Scientist: The target is a DUF6894 domain-containing protein from Microvirga, with the sequence: MPLYFLHIRNGDKLEIDPDGMELPDQDAALIEALKVARELLDEVADLGRDAVIEIADGTGETVLTVPFSDAVRPH

The starting nanobody, numbered sequentially along its chain, is: QLQLVESGGGLVQAGGSMRLSCAASRNDGKVLAGWHRQAPGKQRELVAKIVVGIPIYADSVKGRFTISRDNTKNTVYLQMNSLKVEDTAVYYCAALSIKDAKKYWGQGTQVTVSS

Here is the predicted structure of the unmutated complex.
């Protein structure tokens, strides 16, 4: 299965996903990115900025960008 | 499963210093790494965390505690200076596993500050 890397960007700061995940396609990578974003929602809110997950493939190219705002659900 | 192991706790006199360490079993993208504490009969409270490379501190520890991370050792540190009796608690490490999309907690290490 292809490797996808879920890097997390907050402004000028980028947290690199060093190992990546083997996932079947970009739709699966999006689902995993949304899971990570949901786990971090409360923590990211403390930063006072919009952060994003940059999904990169095995070549290092960003193929999807997922803002944390897309993971927010009204409760 | 991500395992977190705290070390460095113990007994220290007020005004003293202590450094806690939290070693992770793998390099699993530490977007969130942090320390919480729980004194007897109280709720667990945030002490310090690193979120996307940005350190955030509880007001009660600002200027006295410093959180840092060594990615080459998969380890997060909490340097505690000017310790007060009120800092007495069990200190817990937490980290997010990107692979599991899940937060993990360590077993805790006791910090006791004597007057």
């Amino acid at each position: 299965m292809p490797l996808y890397f879920l890097h997390i960007r907050n402004g000028d700061k980028l947290e690199i996903d060093p190992d990546g995940m083997e996932l079947p396609d970009q739709d699966a990578a999006l689902i995993e990115a949304l899971k990570v974003a949901r786990e971090l929602l409360d923590e990211v809110a403390d930063l006072g900025r919009d952060a994003v997950i940059e999904i990169a493939d095995g070549t290092g190219e960003t193929v999807l960008t997922v803002p944390f705002s897309d993971a927010v659900r009204p409760h | 499963q991500l395992q977190l192991v705290e070390s460095g706790g113990g007994l220290v006199q007020a005004g003293g210093s202590m450094r806690l360490s939290c070693a992770a079993s793998r390099n699993d993208g530490k977007v969130l790494a942090g320390w919480h504490r729980q004194a007897p009969g109280k709720q667990r409270e945030l002490v310090a965390k690193i979120v996307v490379g940005i350190p955030i501190y509880a007001d009660s520890v600002k200027g006295r505690f410093t959180i840092s991370r060594d990615n080459t050792k998969n380890t997060v540190y909490l340097q505690m200076n000017s310790l007060k009796v009120e800092d007495t608690a069990v200190y817990y490490c937490a980290a997010l596993s990107i692979k599991d999309a899940k937060k993990y907690w360590g077993q805790g290490t006791q910090v006791t500050v004597s007057s």

Colleague: All structures and binding effects here are computed, not measured.

Scientist: Describe the change in predicted affinity from the nanobody mutations D28G/L96F/A101L.

Colleague: Predicted affinity rises, making this mutant the incumbent. In CDR3, Phe96 lies against target Glu39 and Leu40, as leucine did, while Leu101 keeps alanine's contacts with target Lys35 and Val36 and adds Glu39. The larger hydrophobic side chains may cover this helix better. In CDR1, Gly28 grazes target Pro18 and Asp19, whereas aspartate had no steady partner.

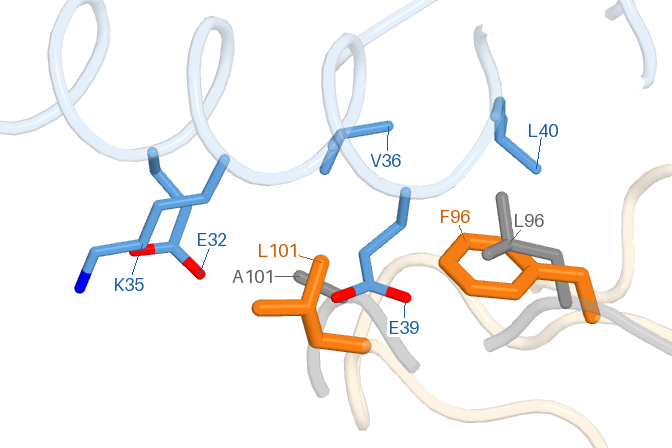
A101L and L96F beside target Lys35, Val36, Glu39 and Leu40, with old side chains gray, new ones orange and target residues blue. The close-ups each come from a single predicted structure, whose polar contacts are dashed; the text counts only contacts that most of the models share.

Scientist: Might V51Y/V52D/I98F be expected to bind more poorly?

Colleague: Yes, far poorer binding is expected, with no reliable pose. The incumbent's Val51 and Val52 touch target Leu47, Val52 also meets the target strand around Ile8, and Ile98 rests on target Leu6, Asp17 and Val36. Aspartate may be costly to bury there, and the rings may not fit.

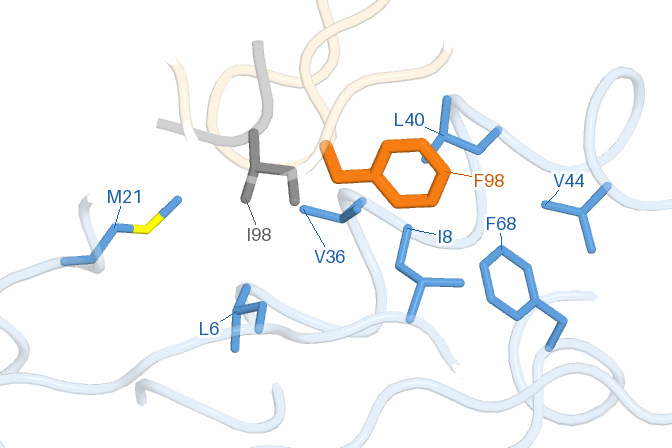
I98F laid onto the incumbent's pose, near target Leu6, Met21 and Val36.

Scientist: Is predicted binding preserved, improved or reduced following N27K/G28R/V52N?

Colleague: Greatly reduced, and no convincing complex emerges. The binder's Asn27 and Gly28 only brush the target loop at Asp19, whereas Val52 packs against target Ile8 and Leu47. A polar amide may suit those hydrophobic neighbours poorly, though the added positive charges could also matter.

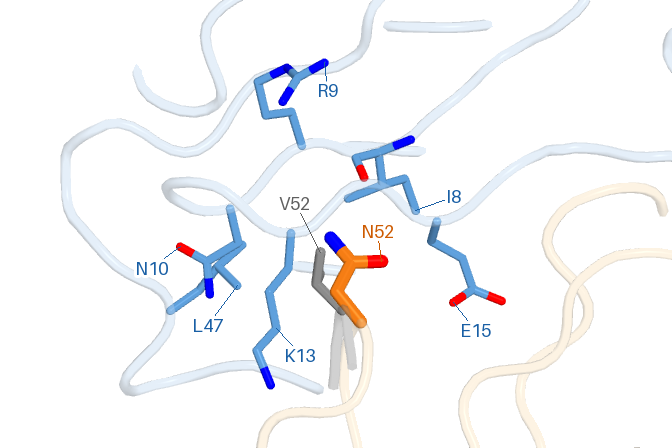
V52N among target Ile8, Asn10, Lys13 and Leu47.

Scientist: With G28D/L32I/I98V, would you predict a stronger or weaker binder?

Colleague: Much weaker, without a dependable pose. Asp28 merely restores the starting residue. The incumbent's Leu32 sits on target Leu40 and Glu43, where isoleucine's earlier branching may fit badly, and shortening Ile98 could loosen its packing on target Leu6 and Val36.

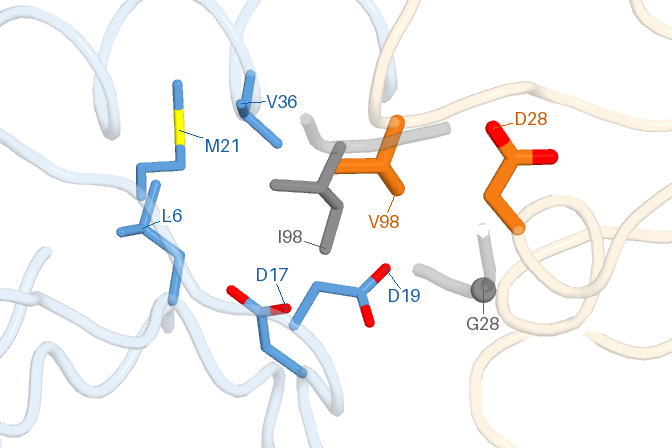
I98V and G28D with target Leu6, Asp17, Asp19 and Val36.

Scientist: Could V31N/V51H/F96N weaken the interaction?

Colleague: Yes, it is predicted to weaken it severely, leaving the binder's placement uncertain. In the incumbent, Val31 meets target Glu15, Val51 meets target Leu47, and Phe96 covers target Glu39 and Leu40. Making them all polar probably removes too much hydrophobic packing.

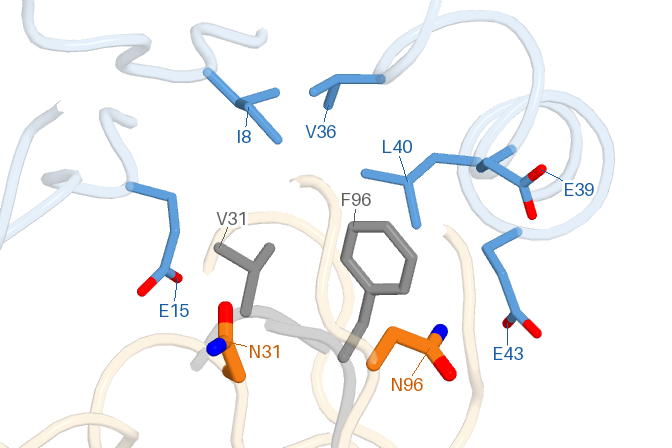
F96N and V31N laid onto the incumbent's pose, near target Glu15, Glu39 and Leu40.

Scientist: Where does N27Y/G29T/K49H stand relative to the incumbent in predicted binding?

Colleague: Far behind. Tyr27 skims target Asp19 as asparagine did, but Thr29 loses glycine's backbone hydrogen bond to that residue. His49 trades lysine's salt bridges with target Glu43 and Asp46 for contact with Val44. The binder's Val52 and Ile54 also leave target Leu47, so no single loss can be blamed.

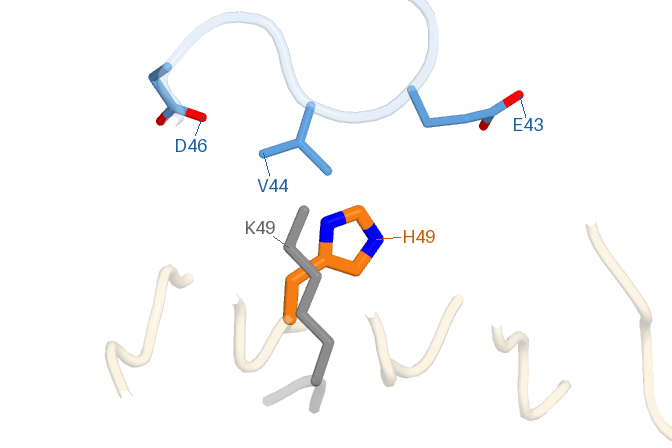
K49H beside target Glu43, Val44 and Asp46.

Scientist: What happens to predicted affinity with G29R/V51F?

Colleague: It holds about steady, so the incumbent stays. Arg29 exchanges the backbone bond to target Asp19 for salt bridges with Glu15 and Asp17. Where valine touched only target Leu47, Phe51 also reaches a pocket including target Val44, Gly48, Ala51 and Phe68. Some contacts vanish elsewhere, including Ile98's with target Leu6, but it is unclear why the gains bring no advantage.

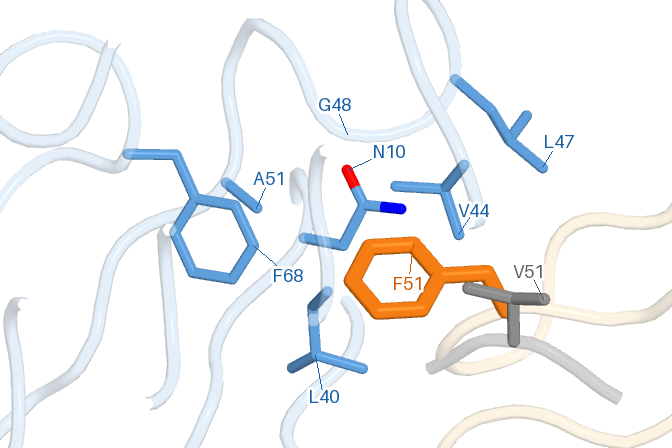
V51F among target Asn10, Val44, Leu47 and Phe68.

Scientist: Should we expect poorer binding from K30Q/V52W/K99Y?

Colleague: Yes, much poorer binding is predicted, with no trustworthy pose. The binder's Lys30 and Lys99 only graze the target, near its Glu15 and Asp19 respectively. Val52 already nestles against target Ile8, Asn10 and Leu47, so crowding by tryptophan is plausible.

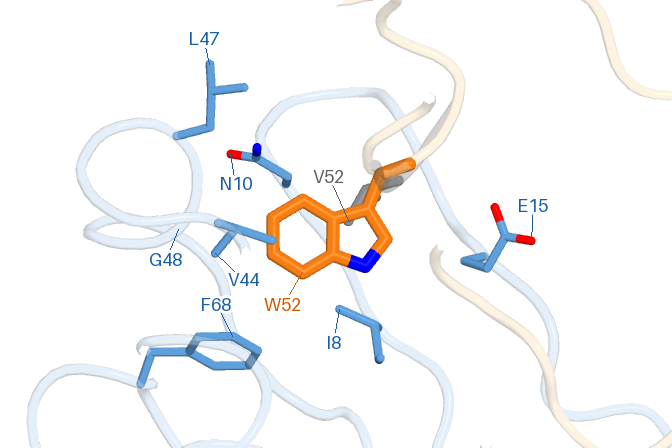
V52W near target Ile8, Asn10, Glu15 and Leu47.

Scientist: Does G28A/G29P/L101F preserve, improve or reduce modelled binding?

Colleague: It reduces it. Ala28 stays peripheral, and Phe101 touches the same target residues as leucine: Lys35, Val36 and Glu39. Pro29 rests on target Pro18 but loses the backbone bond to Asp19. Proline lacks an amide hydrogen, and replacing both glycines may restrict CDR1 too much.

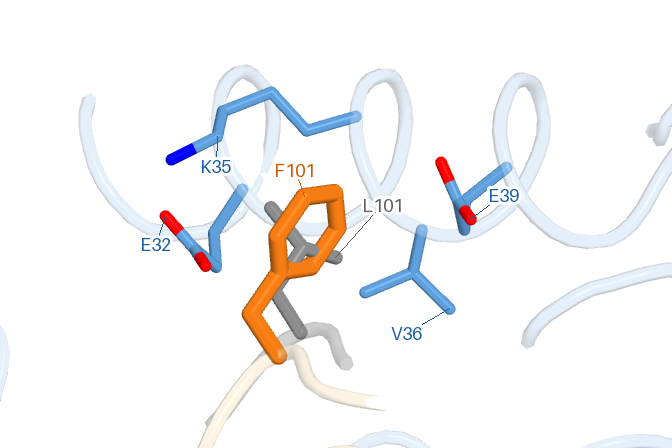
L101F beside target Lys35, Val36 and Glu39.

Scientist: If L32D/F96E were made, would you call the result stronger or weaker?

Colleague: Far weaker, by prediction, with no settled binding mode. The binder's Leu32 and Phe96 both cover target Leu40, next to its Glu43 and Glu39. Carboxylates would probably remove that hydrophobic cover and repel the glutamates.

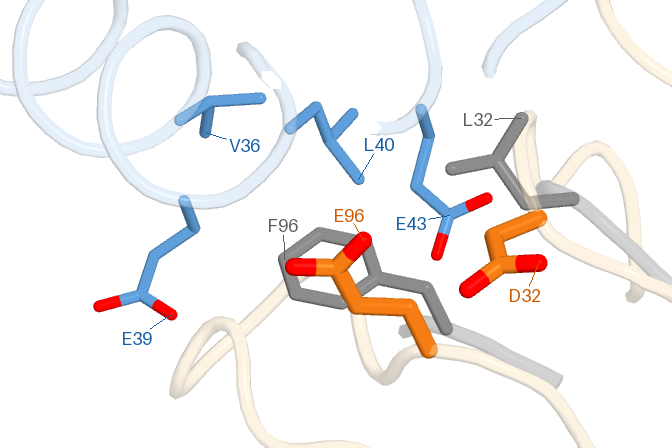
F96E and L32D laid onto the incumbent's pose, facing target Glu39, Leu40 and Glu43.

Scientist: Could V31G/L101Q loosen the interaction?

Colleague: Yes, a large loss is expected, and the pose is unresolved. Gly31 removes the side chain resting on target Glu15, and Gln101 puts an amide where leucine lay along target Lys35, Val36 and Glu39. Both may sacrifice nonpolar packing, which even charged residues offer through their carbon stems.

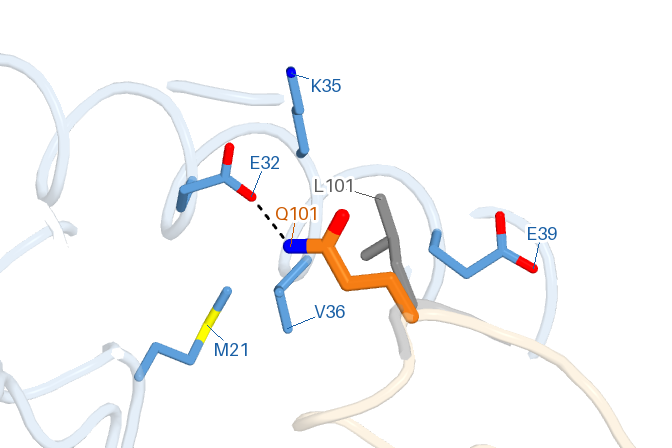
L101Q near target Lys35, Val36 and Glu39.

Scientist: Where does V51I/I54T/I98L stand against the incumbent?

Colleague: Ahead in predicted binding, so these mutations carry forward. Ile51 extends valine's contact with target Leu47 to Glu43 and Val44. Thr54 still touches target Leu47 and adds hydrogen bonds to Asn10 and Lys13, while the binder's Gly53 backbone also bonds to that lysine. Leu98 keeps target Asp17 and Val36 but loses Leu6, suggesting the benefit comes from CDR2.

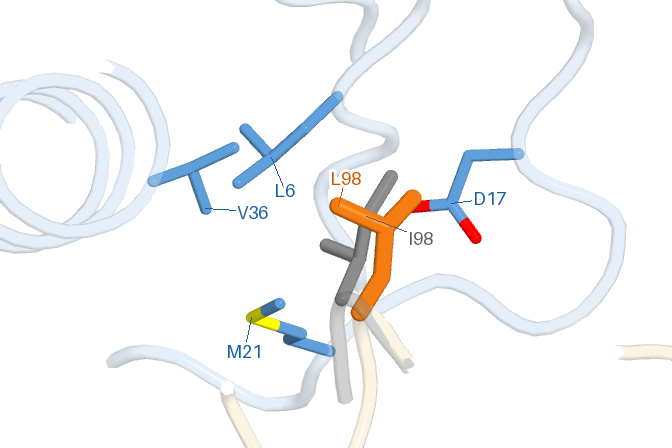
I98L with target Leu6, Asp17, Met21 and Val36.

Scientist: Describe how predicted affinity responds to I51F/I56S.

Colleague: It rises, and this mutant becomes the incumbent. Phe51 gives up target Glu43, keeps Val44 and Leu47, and adds Asn10, Gly48, Ala51 and Phe68. Ser56 touches target Leu47, whereas isoleucine touched Asp46. The binder's Lys49 loses its salt bridges, but filling the largely hydrophobic pocket may outweigh that. Since Phe51 brought no net gain alongside G29R, its value probably depends on context.

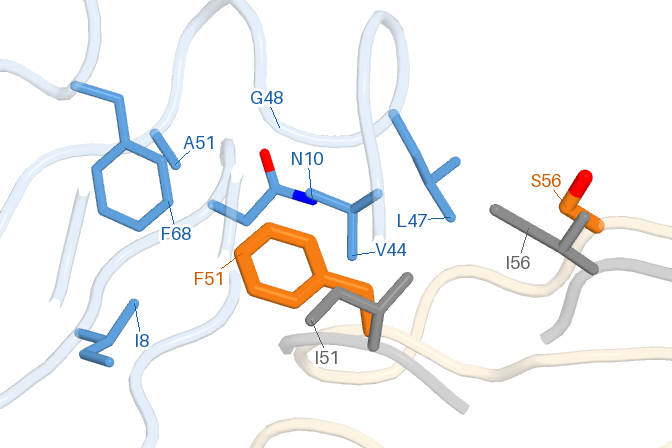
I51F and I56S with target Asn10, Val44, Leu47 and Phe68.

Scientist: Might L32W/S56M/K103E bind more poorly?

Colleague: Yes, it is expected to bind far more poorly, with no credible pose. Tryptophan may overfill Leu32's place against target Leu40, Glu43 and Val44. Glu103 would replace lysine's salt bridge to target Glu43 with likely repulsion, and Met56 adds bulk where serine met target Leu47.

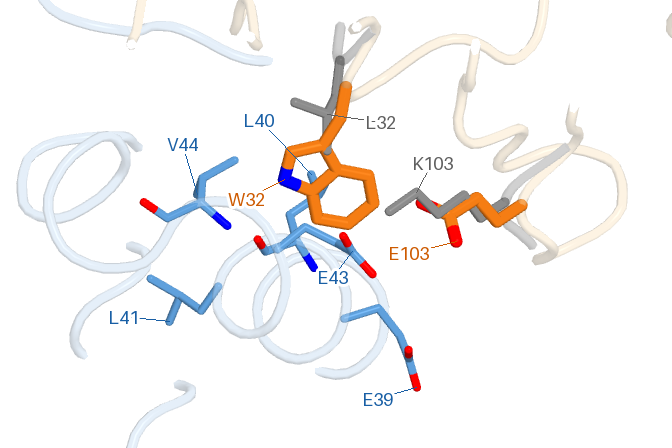
L32W and K103E laid onto the incumbent's pose, near target Leu40, Glu43 and Val44.

Scientist: Is binding preserved, improved or reduced following K30A/V31L?

Colleague: Reduced, in the prediction. Ala30 loses lysine's packing on target Glu15. Leu31 retains valine's partners, target Ile8, Glu15 and Leu40, but the binder's Leu32 loses contact with that Leu40. Either the missing lysine or the extra bulk could be responsible.

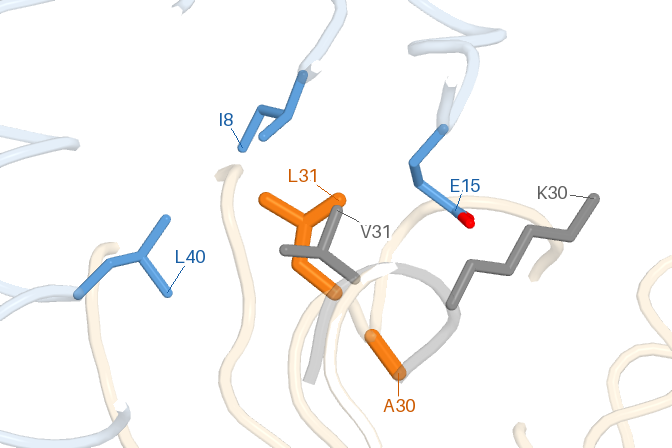
V31L and K30A beside target Ile8, Glu15 and Leu40.

Scientist: Would G53D/F96I make a stronger or weaker binder?

Colleague: A weaker one is predicted. Asp53 touches target Lys13 but loses glycine's backbone hydrogen bond to it, without forming a salt bridge. Ile96 meets target Glu43 instead of phenylalanine's partners, Glu39 and Leu40. New CDR1 bonds to target Glu15, Ile16 and Asp19 apparently fail to compensate.

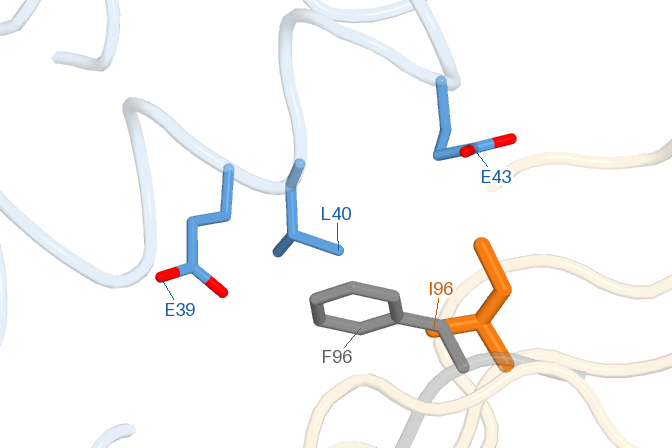
F96I near target Glu39, Leu40 and Glu43.

Scientist: Could F51L/V52W weaken binding?

Colleague: Yes, predicted binding drops sharply, and no clear pose remains. Leucine would probably fill less of Phe51's pocket around target Val44 and Phe68. Tryptophan may crowd target Ile8, Asn10 and Lys13, where valine fits; both mutants carrying Trp52 fare badly.

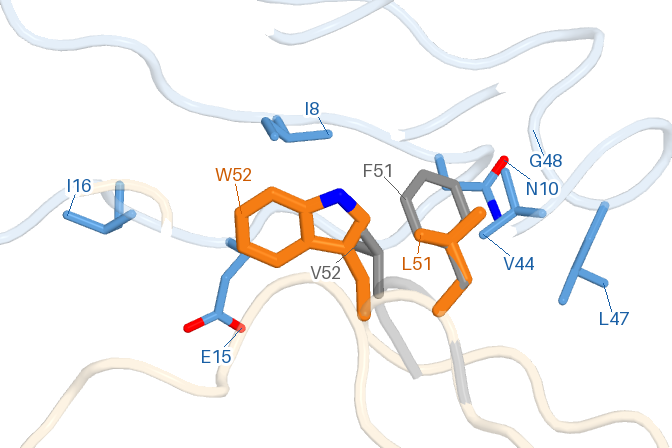
V52W and F51L laid onto the incumbent's pose, near target Ile8, Asn10, Val44 and Leu47.

Scientist: Where does K30R/L32K/P55W stand relative to the incumbent?

Colleague: Far behind in computed binding, and the pose shifts. Arg30 keeps target Glu15 and adds a salt bridge to Asp17. Lys32 forms one to target Glu43 but loses leucine's contact with Val44. Trp55 has no steady partner, where proline brushed target Leu47. The binder's Val31 also leaves target Ile8 and Glu15. The new ion pairs may not repay the disturbed packing and the cost of partly burying a charge.

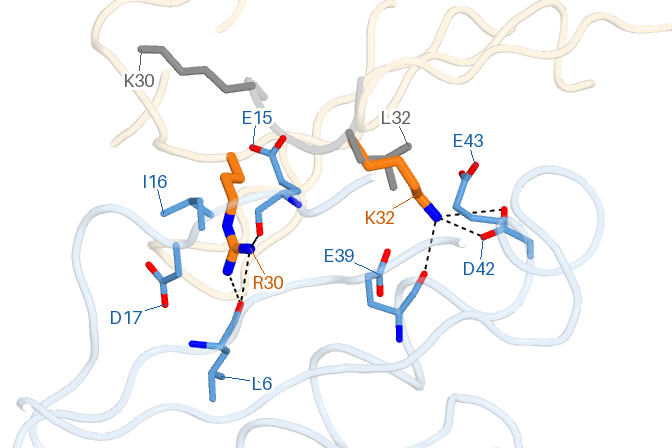
K30R and L32K near target Glu15, Asp17, Glu39 and Glu43, with the old binder laid onto the new pose.

Scientist: Which design is best overall?

Colleague: The one carrying D28G/V51F/I54T/I56S/L96F/I98L/A101L. It is predicted to bind far better than the start, with moderate confidence in its modelled interface. Its sequence is: QLQLVESGGGLVQAGGSMRLSCAASRNGGKVLAGWHRQAPGKQRELVAKIFVGTPSYADSVKGRFTISRDNTKNTVYLQMNSLKVEDTAVYYCAAFSLKDLKKYWGQGTQVTVSS

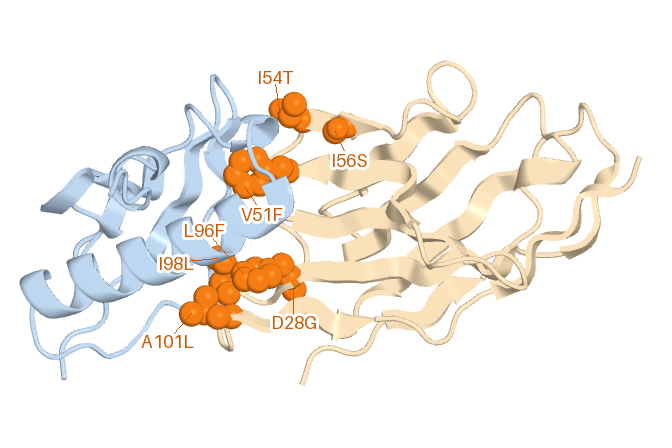
The final complex, with the target pale blue, the binder pale orange and side chains that differ from the start as orange spheres.

Scientist: What does this target want from a binder?

Colleague: The predictions favor closely fitted hydrophobic side chains, though the mutations come in groups, so each preference is an inference. The binder's Phe51 fills the pocket by target Val44, Leu47 and Phe68. Its Leu32, Phe96 and Leu101 cover the target helix from Val36 to Val44, and its compact Val31 and Val52 meet the strand at target Ile8.

Around that core, they favor Thr54 and the Gly53 backbone hydrogen-bonding to target Asn10 and Lys13 respectively, Lys30 lying against target Glu15, and Lys103 pairing with target Glu43. They argue against charge or altered shape at binder position 32, polar or bulky residues at 52, and polar ones at 96. Despite the target's many acidic residues, extra salt bridges appear a poor trade for snug packing.